Engineer: Here are the target, an MftR C-terminal domain-containing protein from Rhizobium tropici, and the starting minibinder.

Target: MLTDAVRKASDESTPLVAARNAVLRVCNAIPSSEMIELDRLMRTSPSVQARKQVFYVQQEDEIYTALRERWPEPERSMALRTVAMLAVGAMRIAGDIFTQENGERPLAELLENIFRSVASEIR

Starting design: SPSGGDAEADARRLAFLRPVMRRLRPLIRRLVRLAETGINADELYKIVSFAEEILGTFEDEAASLQ

Predicted structure:
């Protein structure tokens, strides 16, 4: 679970690294062929796509809560919320590319590439 | 929708939904079987719950079109 994965992050992790590692574990839990088929069935309905976005927001809230448990300083809350958003956004984008490519590249590889790109652009 | 008539749009939508539901049901069963192995079960049961909600949404829509 995302909250458990964030709590298990190593003690030297930054919030961004912890969130990245958490979503990587989730990506590895779901079998590729079932993920692709489910995503393709969901794409057939605009109302389902809207519900999917609500599901992603719920995932952001879960990651944010877990990050706050580990880094509880009030002055960091806005940054932690942003980290949660970035992690779920990266997972969403990697999932889209993964489905478009019919699983040609591993989902975890796509996800790591996105996090690397974000780190490069924000520095 | 375009002005081509609501009855025709409904029929096309229903014909589309039936195969989607037919494919989604066995997919959900496969995910349940994987979750029953215990490996990553918590996350898989969340996905199952979401997929069952989606299936129910399709079933409700299809029923409303009949």
């Amino acid at each position: 679970m995302l909250t458990d994965a964030v709590r298990k992050a190593s003690d030297e992790s930054t919030p961004l690294v912890a969130a990245r590692n958490a979503v990587l574990r989730v990506c590895n839990a779901i079998p590729s062929s079932e993920m692709i088929e489910l995503d393709r069935l969901m794409r057939t309905s605009p109302s389902v796509q809207a519900r999917k976005q609500v599901f992603y927001v719920q995932q952001e809230d879960e990651i944010y809560t877990a990050l706050r448990e580990r880094w509880p300083e009030p002055e960091r809350s806005m940054a932690l919320r942003t980290v949660a958003m970035l992690a779920v956004g990266a997972m969403r984008i990697a999932g889209d590319i993964f489905t478009q490519e019919n699983g040609e590249r591993p989902l975890a590889e796509l996800l790591e590439n996105i996090f690397r790109s974000v780190a490069s652009e924000i520095r | 929708s375009p002005s081509g008539g609501d009855a025709e749009a409904d029929a096309r939508r229903l014909a589309f939904l039936r195969p989607v539901m037919r494919r989604l049901r066995p997919l959900i069963r496969r995910l349940v079987r994987l979750a029953e192995t215990g490996i990553n079960a918590d996350e898989l049961y969340k996905i199952v719950s979401f997929a069952e909600e989606i299936l129910g949404t399709f079933e409700d829509e299809a029923a409303s079109l009949q």

How does the binder sit?

Analyst: It lays two helices against a mostly helical site. On its first helix, Val20, Arg23 and Leu24 gather around target Leu41, and Arg30 forms salt bridges with target Glu34 and Glu37. On its second, Phe50, Ile54 and Phe58 cover a patch that includes target Met42, Val48 and Phe55. All structures and outcomes here are computed, and none is measured.

Engineer: What does the first candidate, N40L, do?

Analyst: Predicted affinity stays about the same. Binder Asn40, in the loop between the helices, rests against target Ala29, and leucine does likewise. A few contacts appear elsewhere without net benefit, so the starting design remains the current lead.

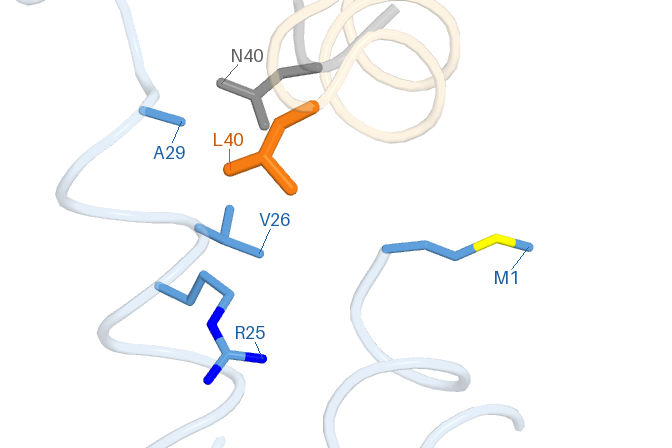
N40L beside target Ala29, Arg25 and Val26, with the old side chain gray, the new one orange and target residues blue. Here and below, any dashes link polar atoms that lie close in one sampled model; only those that persist from model to model count as bonds in the text.

Engineer: What about K46Y, on the second helix?

Analyst: The modelled interaction gets much stronger. Binder Lys46 touches target Met1 and pairs with Glu62. Tyrosine gives up that salt bridge but lies against target Met1, Leu2, Val26, Phe55 and Gln59, and hydrogen bonds to that glutamine. Covering this largely nonpolar patch with a ring is probably worth more than the charge pair. This candidate becomes the current lead.

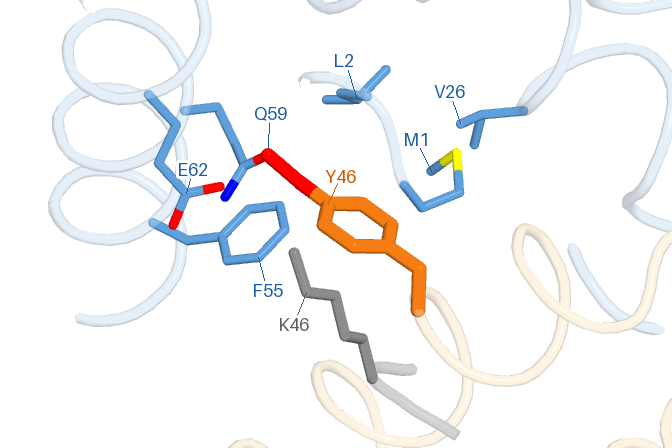
K46Y with target Met1, Leu2, Val26, Phe55, Gln59 and Glu62.

Engineer: And E59Q on top of that?

Analyst: Predicted affinity increases. Neither glutamate nor glutamine at binder position 59 keeps a steady contact with the target, so contacts don't explain the gain. Removing a negative charge might matter indirectly. The current lead now carries K46Y and E59Q.

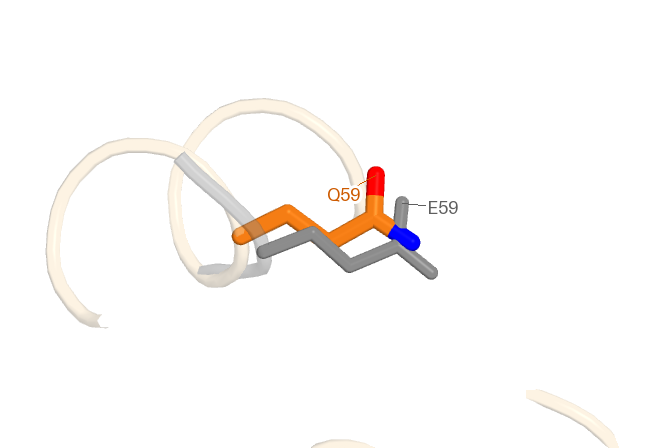
E59Q, with no target residue near enough to draw.

Engineer: How does A51L fare?

Analyst: Predicted affinity decreases sharply, and alanine stays. Binder Ala51 only grazes target Leu38. Leucine presses against it, but the neighboring binder Phe50 loses its own contact with that residue. The larger side chain may crowd a spot that is already well filled.

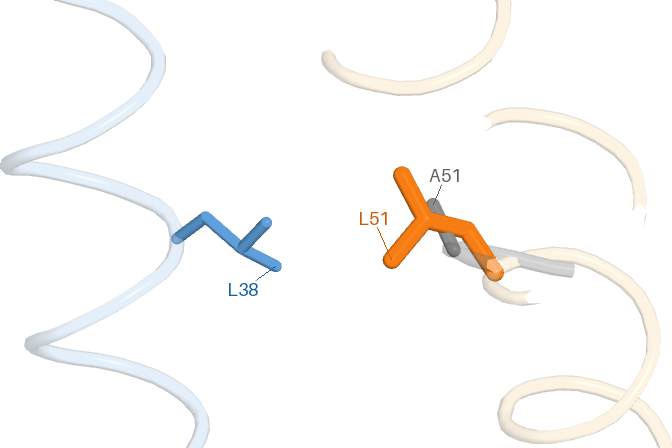
A51L next to target Leu38.

Engineer: What happens with R13Y, on the first helix?

Analyst: The modelled interaction gets weaker. Binder Arg13 donates a hydrogen bond to the backbone of target Thr44, whereas tyrosine just brushes Thr44 and Ser45. The long, flexible arginine seems better able to reach this polar spot, and it is retained.

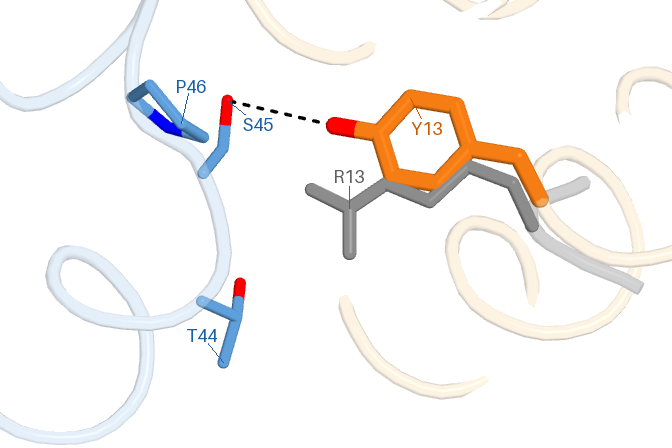
R13Y near target Thr44, Ser45 and Pro46.

Engineer: Does E53D change anything?

Analyst: Predicted affinity is essentially unchanged. In the current lead, binder Glu53 skims target Arg51, Phe55 and Gln58, while the shorter aspartate forms a salt bridge with Arg51. Such pairs can yield little when water competes for both charges, which may apply here. Glutamate stays.

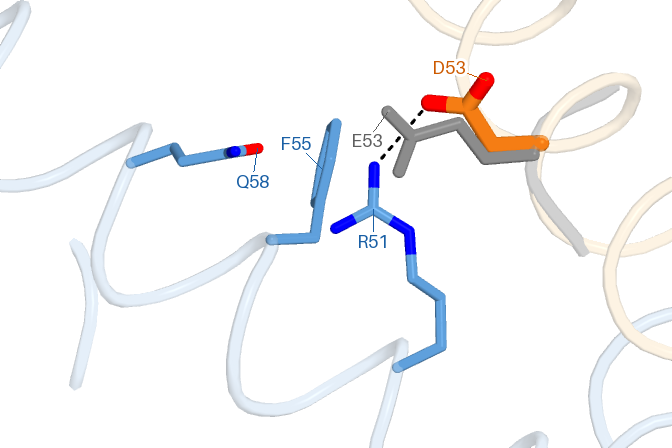
E53D with target Arg51, Phe55 and Gln58.

Engineer: What comes of I54Y?

Analyst: The modelled interaction gets far weaker, so the replacement is dropped. Binder Ile54 sits against target Met42 and Val48. Tyrosine keeps both and reaches Arg51 and Lys52, but binder Phe50 loses target Leu38. The ring may be too bulky to fit without disturbing its neighbors, even though it touches more of the target.

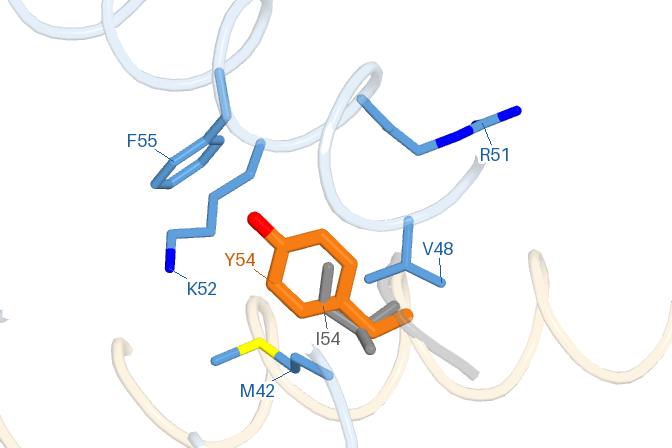
I54Y among target Met42, Val48, Arg51, Lys52 and Phe55.

Engineer: And reversing a charge with E61R?

Analyst: That brings a large decrease in predicted affinity. Binder Glu61 hydrogen bonds to target Ser45 and Ser47, while arginine hardly meets either. The bond from binder Arg13 to target Thr44 also disappears. A carboxylate can accept bonds from serine hydroxyls, a role arginine is unsuited to, so glutamate is kept.

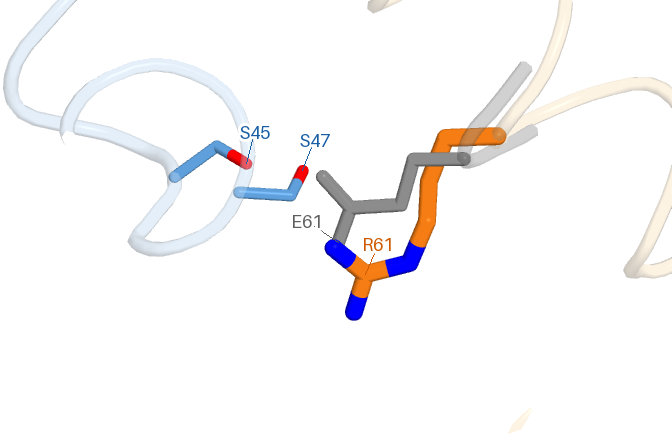
E61R beside target Ser45 and Ser47.

Engineer: Back in the loop, what does N40I do?

Analyst: Predicted affinity decreases steeply, and asparagine stays. Isoleucine still touches target Ala29, but binder Ile47 loses target Val26. Leucine was tolerated here, albeit in the starting design, so greasiness alone is an unlikely cause. Isoleucine branches right beside the backbone, which may strain the loop.

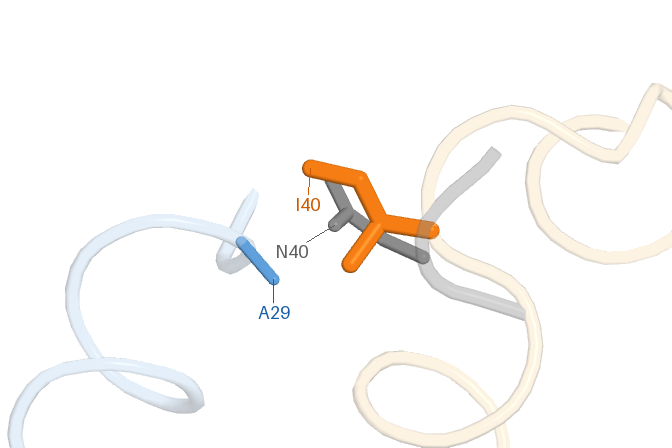
N40I next to target Ala29.

Engineer: What about I54V?

Analyst: The modelled interaction holds roughly level, leaving the current lead as it is. Valine preserves isoleucine's contacts with target Met42 and Val48, although binder Glu61 loses its bond to target Ser47. A slightly smaller aliphatic side chain apparently serves this position just as well.

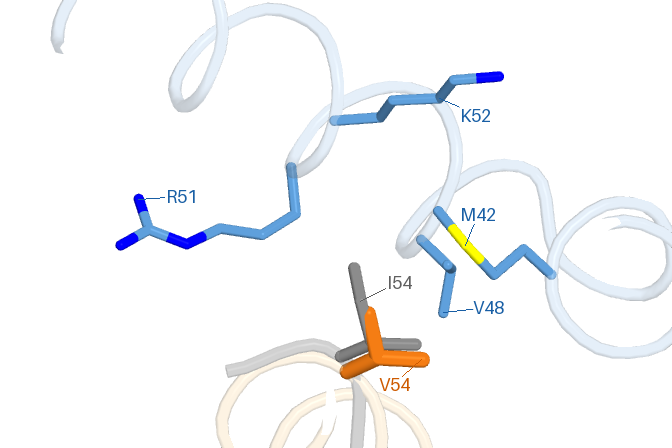
I54V with target Met42, Val48, Arg51 and Lys52.

Engineer: And I54E at the same position?

Analyst: The modelled interaction gets much weaker. Glutamate keeps target Val48 and forms a salt bridge with Arg51, but lets go of Met42. Binder Tyr46 also loses target Leu2 and Val26, and binder Arg13 loses its backbone bond. Together, the replacements at 54 suggest a need for something both compact and nonpolar. Isoleucine stays.

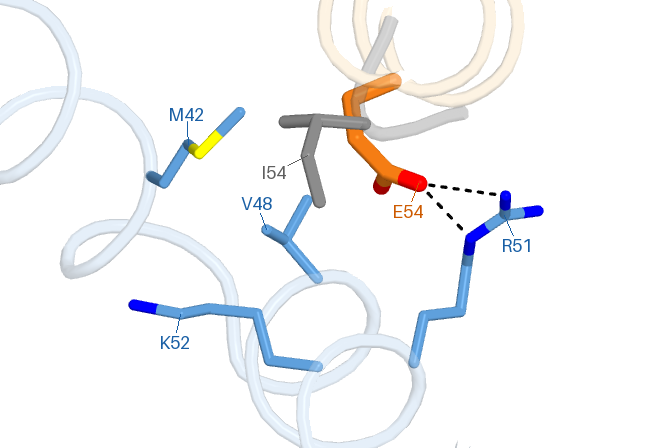
I54E amid target Met42, Val48, Arg51 and Lys52.

Engineer: How does E61D compare?

Analyst: Predicted affinity barely moves, and the replacement isn't adopted. Aspartate hydrogen bonds to target Ser45 and Ser47 just as glutamate does. The bond from binder Arg13 to target Thr44 vanishes here too, so that loss alone is unlikely to explain E61R. Keeping an acid by the serines appears to matter more than its length.

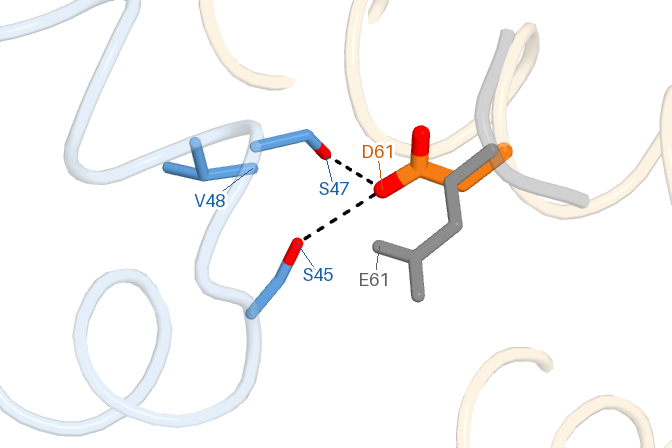
E61D near target Ser45, Ser47 and Val48.

Engineer: What does T57V give?

Analyst: No appreciable change in the modelled interaction. Binder Thr57 lies against target Ser47 and Val48. The similarly shaped valine keeps those and adds Arg51, while binder Glu61 loses its bond to target Ser47. The threonine hydroxyl seems dispensable, but the current lead keeps it.

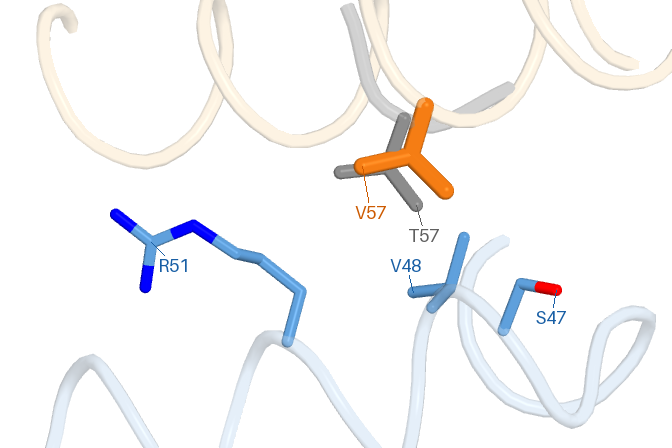
T57V with target Ser47, Val48 and Arg51.

Engineer: And L44I?

Analyst: Predicted affinity remains about where it was. Binder Leu44 rests on target Ala29, and isoleucine makes only glancing contact there, while binder Leu27 picks up target Glu34. A close fit at position 44 may contribute little. Leucine stays.

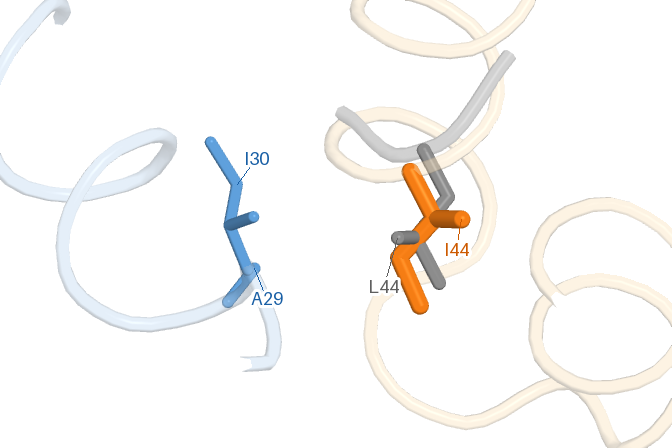
L44I beside target Ala29 and Ile30.

Engineer: What is the effect of E43Y?

Analyst: Predicted affinity decreases by a wide margin. Binder Glu43 lies along target Arg25, Val26 and Ala29, forming a salt bridge with the arginine. Tyrosine loses that bridge and settles on Val26 and Ile30, while binder Tyr46 loses target Leu2 and Val26. The new ring may compete with Tyr46 for space, so the cost could reflect both charge and crowding. Glutamate is retained.

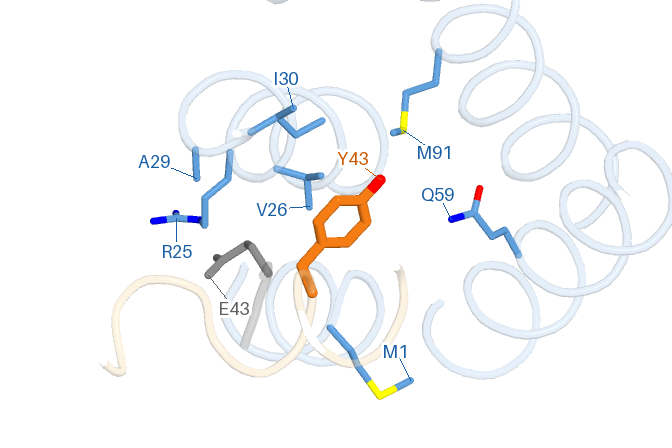
E43Y with target Arg25, Val26, Ala29, Ile30 and their neighbors.

Engineer: How about D42W?

Analyst: The modelled interaction gets far weaker, and the candidate is set aside. Binder Asp42 touches target Met1 and sits near the like-charged Asp4. Tryptophan would remove that repulsion, but the prediction yields no reliable binding arrangement, so its contacts are unknown. Excess bulk is only a guess at the cause.

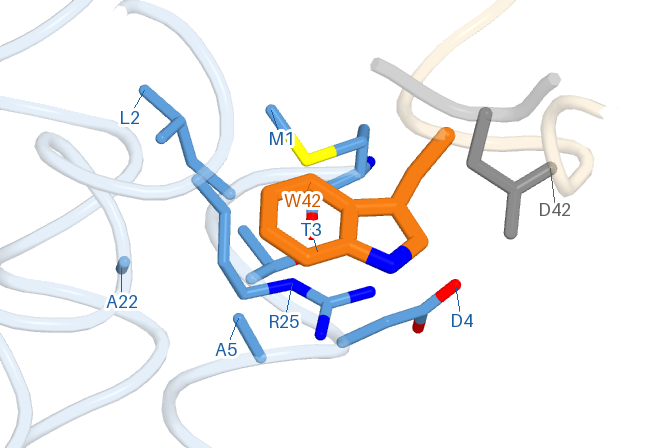
D42W laid onto the current lead's pose, near target Met1, Leu2, Asp4 and Arg25.

Engineer: What does P26A do?

Analyst: Predicted affinity increases, making this the current lead. Neither proline nor alanine at binder position 26 has a lasting target contact. Adjacent binder Leu27 gains target Glu34, but that also happens in several weaker candidates, so it is not a sufficient explanation. Alanine restores a backbone hydrogen bond donor that proline lacks, which may steady the first helix.

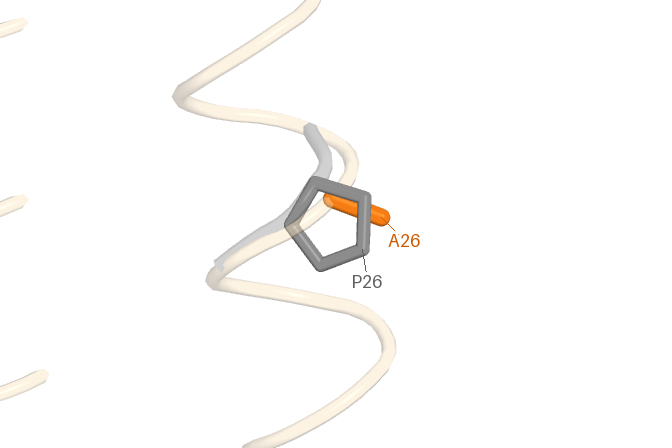
P26A, with no target residue close enough to show.

Engineer: Which design is best overall?

Analyst: The one combining P26A, K46Y and E59Q. Its modelled interaction is much stronger than the starting design's, and its interface is predicted with confidence.

Final design: SPSGGDAEADARRLAFLRPVMRRLRALIRRLVRLAETGINADELYYIVSFAEEILGTFQDEAASLQ

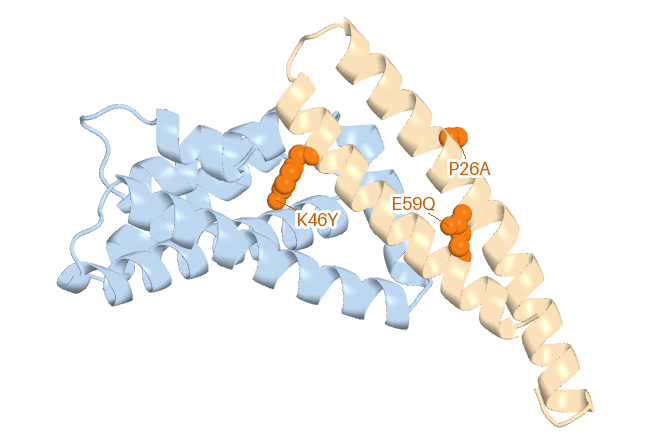
The whole final complex, with the target pale blue, the binder pale orange and side chains that differ from the start as orange spheres.

Engineer: So what does this target want from a binder?

Analyst: The predictions favor an aromatic side chain, here tyrosine, at binder position 46, covering target Met1, Leu2, Val26 and Phe55. Along the same helix, they favor a small residue at 51 and isoleucine or valine at 54, against target Met42 and Val48. Binder Phe50 and Phe58 extend this nonpolar face, and Val20, Leu24 and Leu27 cover target Leu41 and Leu38, though none of these is tested by replacement.

Around that core, the predictions favor binder Glu43 by target Arg25, an acid at binder position 61 by target Ser45 and Ser47, and binder Arg13 near the backbone of target Thr44. Away from direct contact, they prefer alanine to proline at binder position 26 and glutamine to glutamate at 59. Binder positions 44, 53 and 57 tolerate the conservative replacements tried.

On the binder, they argue against large rings at 13, 42, 43 and 54, leucine at 51, isoleucine at 40, an acid at 54 and arginine at 61. An added contact or salt bridge is no sure gain in predicted affinity, especially when neighboring side chains lose their own hold.